# Exploring substitutions in a minibinder against a CSD domain-containing protein

The target is a CSD domain-containing protein from the Terrabacteria group.

Target sequence: MPVGTVRVYSPRRGSGFIVPDSGGDRVYVHKSGIATEGDGPRMTLEVGQRVEFSIGQRPKGPAAVNVRPAPEGSLSPRDTAARDAQLAEAAGAADEASTGGA

Starting binder sequence: PSIASLRRQLAVLLEWLKKDRGSPDSDPLLDVGQDVYEQLARAYRRRGDYRRYRRVRRIAFRAFREFLERKRRRQ

Folding the sequences together gives this model.
Amino acid sequence: MPVGTVRVYSPRRGSGFIVPDSGGDRVYVHKSGIATEGDGPRMTLEVGQRVEFSIGQRPKGPAAVNVRPAPEGSLSPRDTAARDAQLAEAAGAADEASTGGA
Amino acid sequence: PSIASLRRQLAVLLEWLKKDRGSPDSDPLLDVGQDVYEQLARAYRRRGDYRRYRRVRRIAFRAFREFLERKRRRQ
């Protein structure tokens, strides 16, 4: 299933947009597309939240459906790049002794 | 949500509004954008920053008005 990051979400409107990791266009999400677990309350989305979802169709275009939290351990391309940069910096610091603190 | 988060969301929304050029699926962008700018403006007003409060409202109002006008011309 596609995985992406919630970039904009309005709880008051119950809608927002997910940007897929695949690099495609933003995908509209409405609270009715958030996966429910039985009769329990529908979860809300938060900006920065990692989600998995399917692409459904509305009369006005594609929308995210079956939206739920992404599997634990999923990394966004941004998170992976940040980790790799930290590892490279640590290796570089060991070689040069000092890097300038500020 | 923090003012920084709301500012980031509004910036993304305004860029999307500019690029979308009034496509048929633009109504959700307007709905979400309107609420985000209202939240940001309210946050500035609540902390007494009335200068930024008024600035945010002007910027957002102009962008949404231009977006709606482009959409009407294509219909």

Every structure and binding outcome described here comes from computational prediction rather than measurement.

## Mutant 1: R21E/D31L

Binder loop residue R21 has no steady target contact, while D31 in helix 2 hydrogen-bonds through its backbone to target R13. What does replacing both do?

Prediction: The pair is predicted to boost binding greatly, and this mutant becomes the working design. L31 keeps the hydrogen bond and also rests against R13. In the binder loop, P24 now meets target P62, and D25 touches target F17 and forms a salt bridge with R26. A more acidic loop may suit this basic surface, but neither substitution can be credited alone.

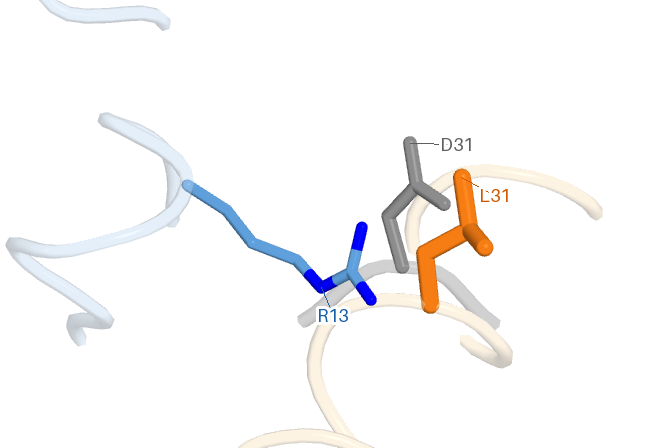
D31L beside target R13, with the old side chain gray, the new one orange and target residues blue. The close-ups each come from a single predicted structure, whose polar contacts are dashed; the text goes by what most predictions agree on, which may be fewer bonds.

## Mutant 2: Q9F/P24Q

In binder helix 1, Q9 touches target V8 and V47 and hydrogen-bonds to the backbone of Y9. The binder's P24 touches target P62. How do phenylalanine and glutamine fare in their places?

Prediction: Predicted affinity falls sharply. No reliable bound arrangement emerges, so there are no new contacts to explain the drop.

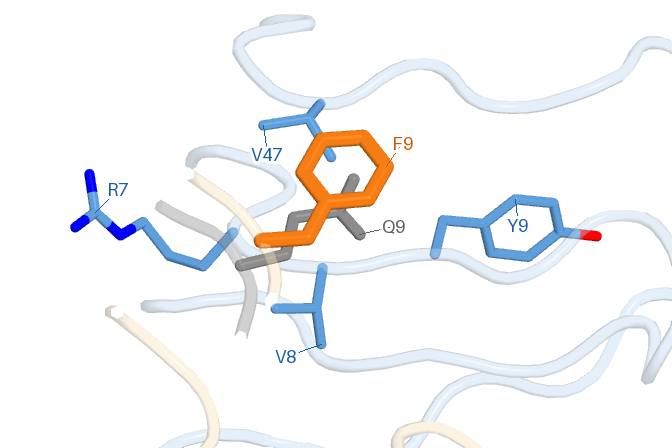
Q9F with target R7, V8, Y9 and V47.

## Mutant 3: L29F

L29, in binder helix 2, lies against target F17. What happens with an aromatic ring here?

Prediction: The ring is predicted to destabilize the complex severely. F29 contacts target F17 and R26, but binder D25 loses its salt bridge to R26, and binder P24 leaves target P62. The extra bulk probably crowds the neighboring loop.

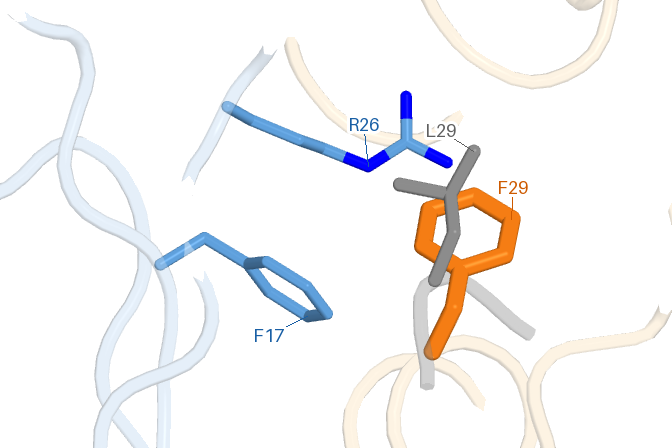
L29F with target F17 and R26, the old binder overlaid on the new pose.

## Mutant 4: Q9L

Binder Q9 combines contact with target V8 and V47 with a hydrogen bond to the Y9 backbone. What does a purely nonpolar side chain do?

Prediction: Leucine is predicted to impair binding badly. It touches both valines but cannot make the hydrogen bond. The binder shifts, its P24 moving from target P62 to K60 and its V32 leaving target F17. The glutamine amide likely anchors the helix.

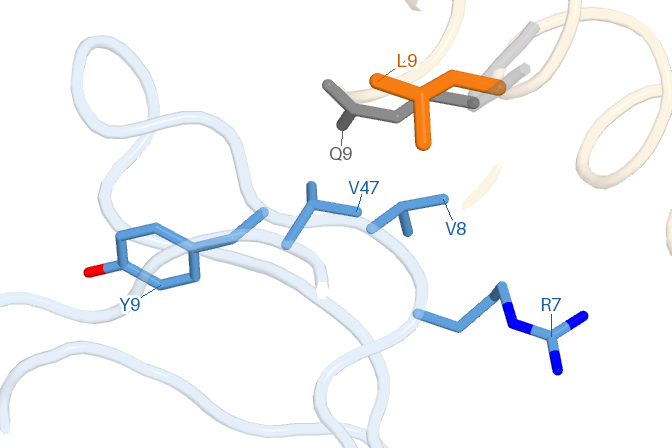
Q9L with target R7, V8, Y9 and V47.

## Mutant 5: P28D

P28, in binder helix 2, rests on target Y28. How does a negative charge fare here?

Prediction: Predicted affinity rises, and P28D joins the working design. D28 keeps the Y28 contact and adds a salt bridge to target K60, the likely source of the gain.

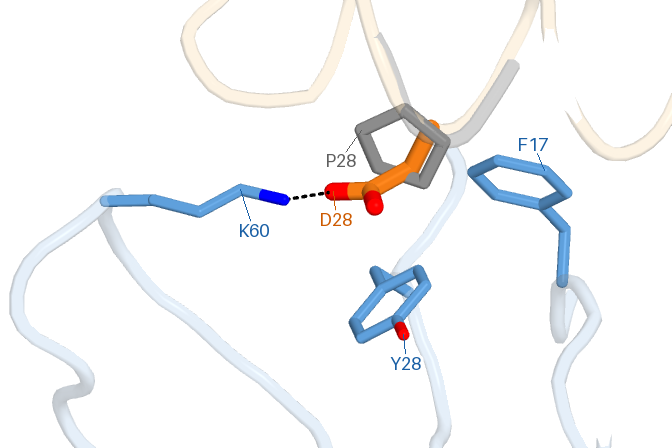
P28D with target F17, Y28 and K60.

## Mutant 6: D25Q

Binder loop residue D25 touches target F17 and pairs with the positive charge of R26. What follows from a neutral amide?

Prediction: Glutamine is predicted to diminish binding. Q25 contacts target F17 and Y28 and hydrogen-bonds to the P62 backbone, which apparently does not make up for the lost salt bridge.

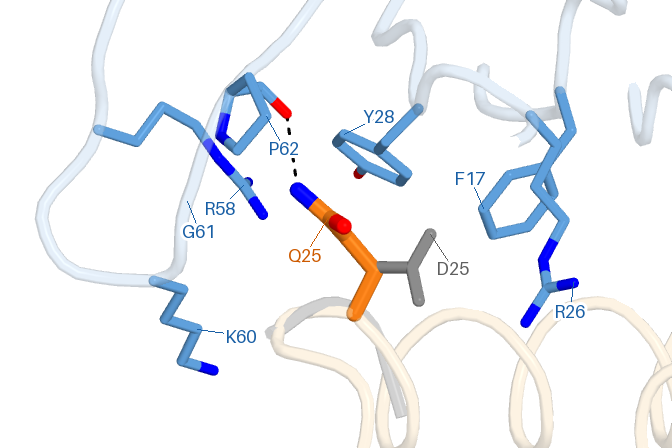
D25Q among target residues including F17, R26, Y28 and P62.

## Mutant 7: L29V

In the working design, binder L29 touches both target F17 and R26. Does a smaller side chain matter?

Prediction: Valine is predicted to be tolerated, without a clear gain, so L29 stays. V29 touches only F17, and binder D20 loses its salt bridge to target R26. A compact hydrophobic contact with F17 seems sufficient.

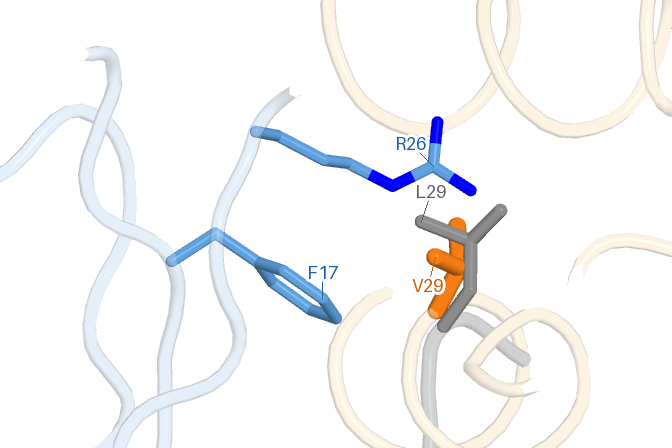
L29V with target F17 and R26, the old binder overlaid on the new pose.

## Mutant 8: D35E

In binder helix 2, D35 hydrogen-bonds to target S10, forms a salt bridge with R12 and touches R13. What does lengthening the acid do?

Prediction: Predicted affinity stays about level, and D35 is retained. E35 lies against R12 and R13 without either polar interaction, suggesting that those bonds add little.

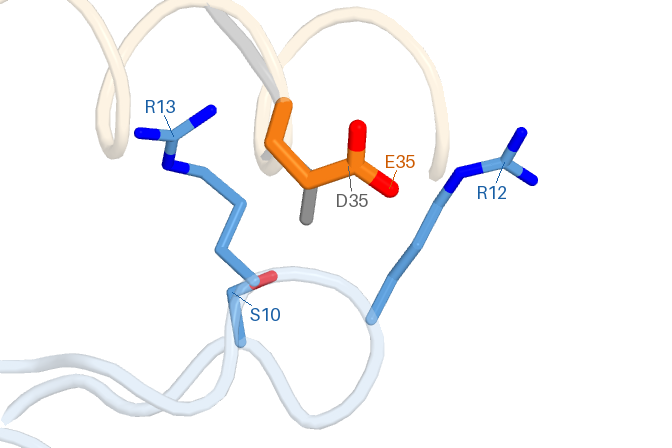
D35E with target S10, R12 and R13, the old binder overlaid on the new pose.

## Mutant 9: D25A

The binder's D25 engages target F17 and R26. What if it is trimmed to a methyl group?

Prediction: Alanine is predicted to be highly damaging. A25 only grazes R26, and the binder shifts. Losing both the salt bridge and the F17 contact may explain why it fares worse than glutamine.

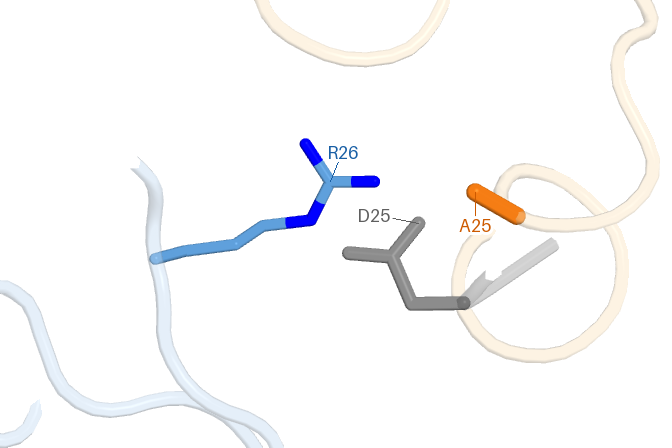
D25A with target R26, the old binder overlaid on the new pose.

## Mutant 10: D28F/V36Y

Binder D28 touches target Y28 and pairs with K60. Farther along helix 2, binder V36 just brushes target V8. How do two aromatic replacements fare?

Prediction: Together they are predicted to destabilize the complex greatly. The binder cannot be placed with confidence, so the cause, whether lost charge, added bulk or something else, remains open.

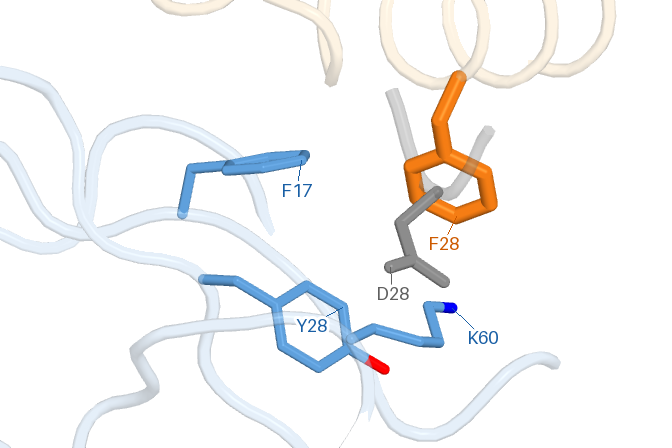
D28F with target F17, Y28 and K60, the mutant overlaid on the earlier design's pose.

## Mutant 11: Q9D/L31A

Binder Q9 meets target V8, V47 and the Y9 backbone, while binder L31 leans on target R13. What comes of shortening both and making position 9 acidic?

Prediction: There is a steep fall in predicted affinity. D9 keeps V8 and gains a salt bridge to target R7, but loses V47 and the Y9 hydrogen bond. A31 still touches R13 and bonds to it through its backbone. Position 9 is the likelier cause, though it is not isolated here.

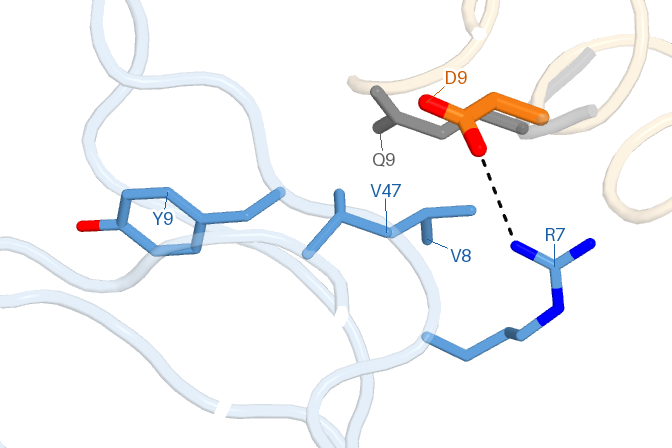
Q9D with target R7, V8, Y9 and V47.

## Mutant 12: L31R/D35S

Binder L31 and D35 both touch target R13, and D35 also bonds to target S10 and R12. What does making this stretch more positive do?

Prediction: The pair is predicted to leave binding about unchanged and is not carried forward. Both new residues touch R13, with R31 close to the like charges of target R13 and K60. S35 loses the R12 salt bridge but keeps the hydrogen bond to S10, which binder Q39 now bonds to as well. Either charge matters little here or the added bond compensates.

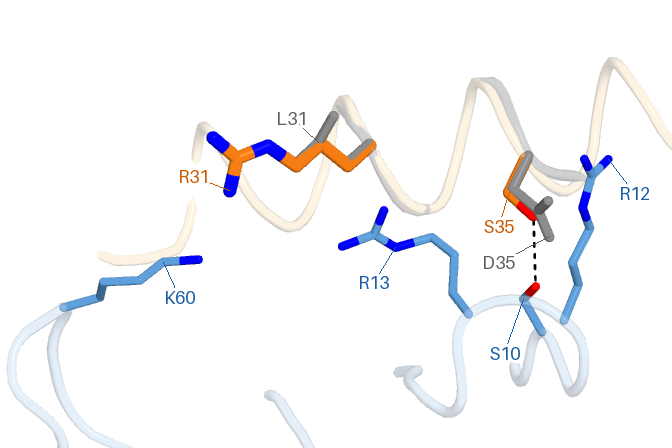
L31R/D35S with target S10, R12, R13 and K60, the old binder overlaid on the new pose.

## Mutant 13: D28N/V32I

Binder D28 contacts target Y28 and K60, and binder V32, a helical turn away, sits on target S15 and F17. What happens when the first is neutralized and the second enlarged?

Prediction: This combination is predicted to impair binding severely. N28 touches target F17 and Y28 but loses the K60 salt bridge. I32 adds target S10 and G16 to its contacts, while binder V12 and D35 lose touch with target R7 and R13, respectively. Lost charge and crowding may both contribute.

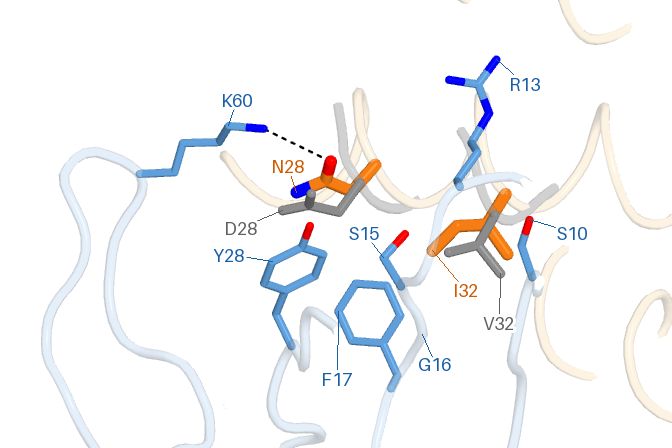
D28N/V32I with target residues including S15, F17, Y28 and K60, the old binder overlaid on the new pose.

## Mutant 14: Q9V/P24V

Binder Q9 engages target V8, Y9 and V47, and binder P24 rests on target P62. How does valine do at both positions?

Prediction: The two valines are predicted to diminish binding. The nonpolar contacts survive, but the Y9 hydrogen bond disappears. That loss is a plausible cause, although P24V may share responsibility.

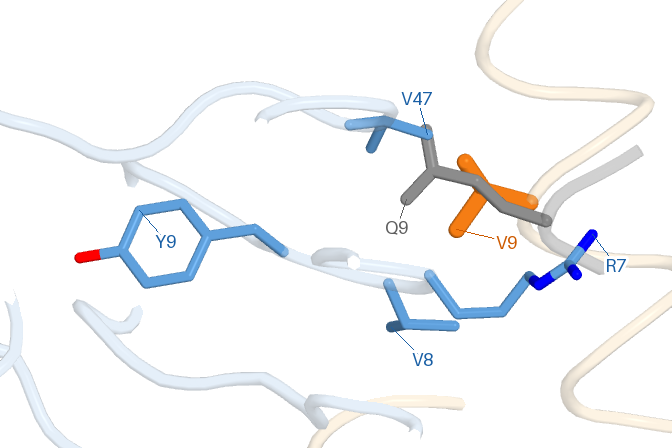
Q9V with target R7, V8, Y9 and V47.

## Mutant 15: A4P/L31G

A4, in binder helix 1, makes no lasting target contact, while binder L31 touches target R13. What do proline and glycine do in these helices?

Prediction: Predicted affinity hardly moves, and the working design stays as it is. P4 likewise has no steady contact, and G31 scarcely reaches R13, suggesting that the leucine contact is dispensable.

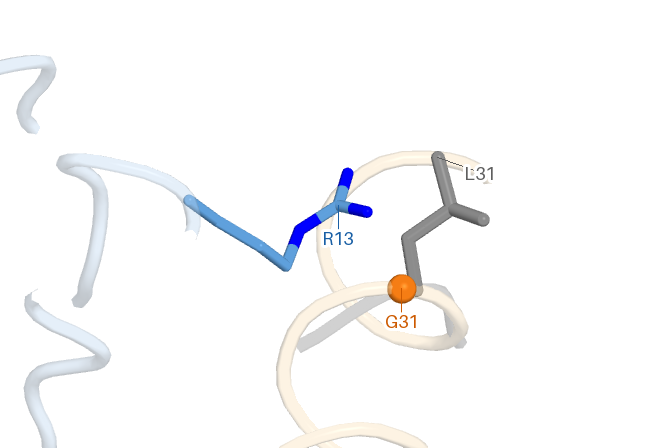
L31G with target R13.

## Mutant 16: D25P/D28N

Binder D25 touches target F17 and pairs with R26, while binder D28 touches target Y28 and pairs with K60. What results from replacing both acids?

Prediction: The mutant is predicted to destabilize the complex strongly. P25 has no steady target contact, N28 keeps only Y28, and the binder shifts. The loss of both salt bridges is the probable reason, and proline may also reshape the loop.

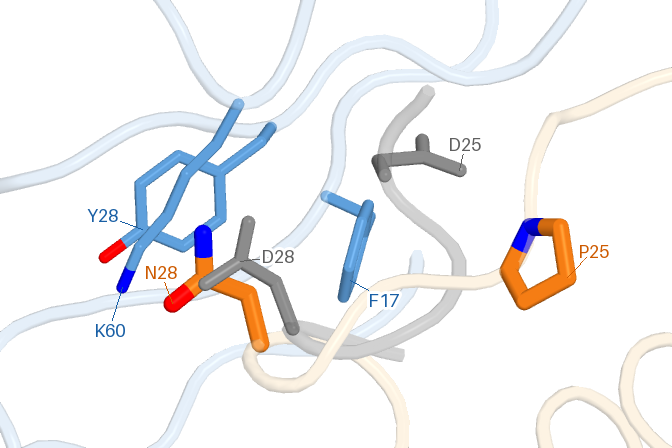
D25P/D28N with target F17, Y28 and K60, the old binder overlaid on the new pose.

## The resulting design: R21E/P28D/D31L

Mutant 5 is the best overall, with a confidently modelled interface and predicted binding far above that of the starting binder.

Final binder sequence: PSIASLRRQLAVLLEWLKKDEGSPDSDDLLLVGQDVYEQLARAYRRRGDYRRYRRVRRIAFRAFREFLERKRRRQ

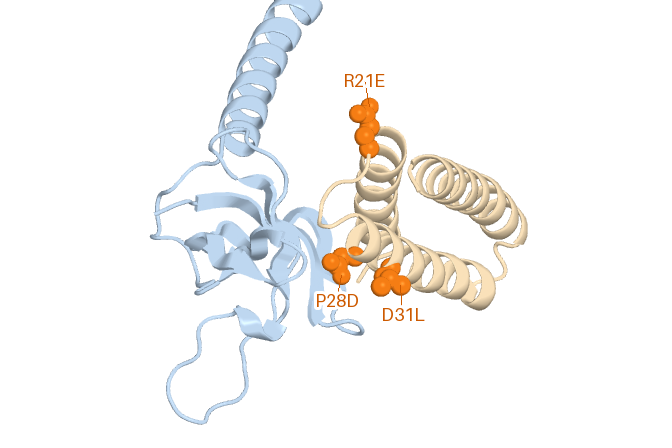
The whole final complex, with the target pale blue, the binder pale orange and the R21E/P28D/D31L side chains as orange spheres.

## What this target wants from a binder

The predictions favor a nonpolar core held in place by specific polar contacts. Binder L13, W16, L29 and V32 cover the target's strands around V8 and F17, although L13 and W16 are never varied. Binder position 29 suits leucine or valine rather than phenylalanine, and valine is the safer choice at 32, where isoleucine appears only in a double mutant.

Around that core, the predictions favor glutamine at binder position 9 to hydrogen-bond to the target's Y9 backbone, and aspartates at 25 and 28 to pair with target R26 and K60. Binder positions 31 and 35 appear permissive. The changes to avoid are removing the amide at 9, neutralizing 25 or 28, and adding bulk beside target F17, even when the replacement makes new contacts.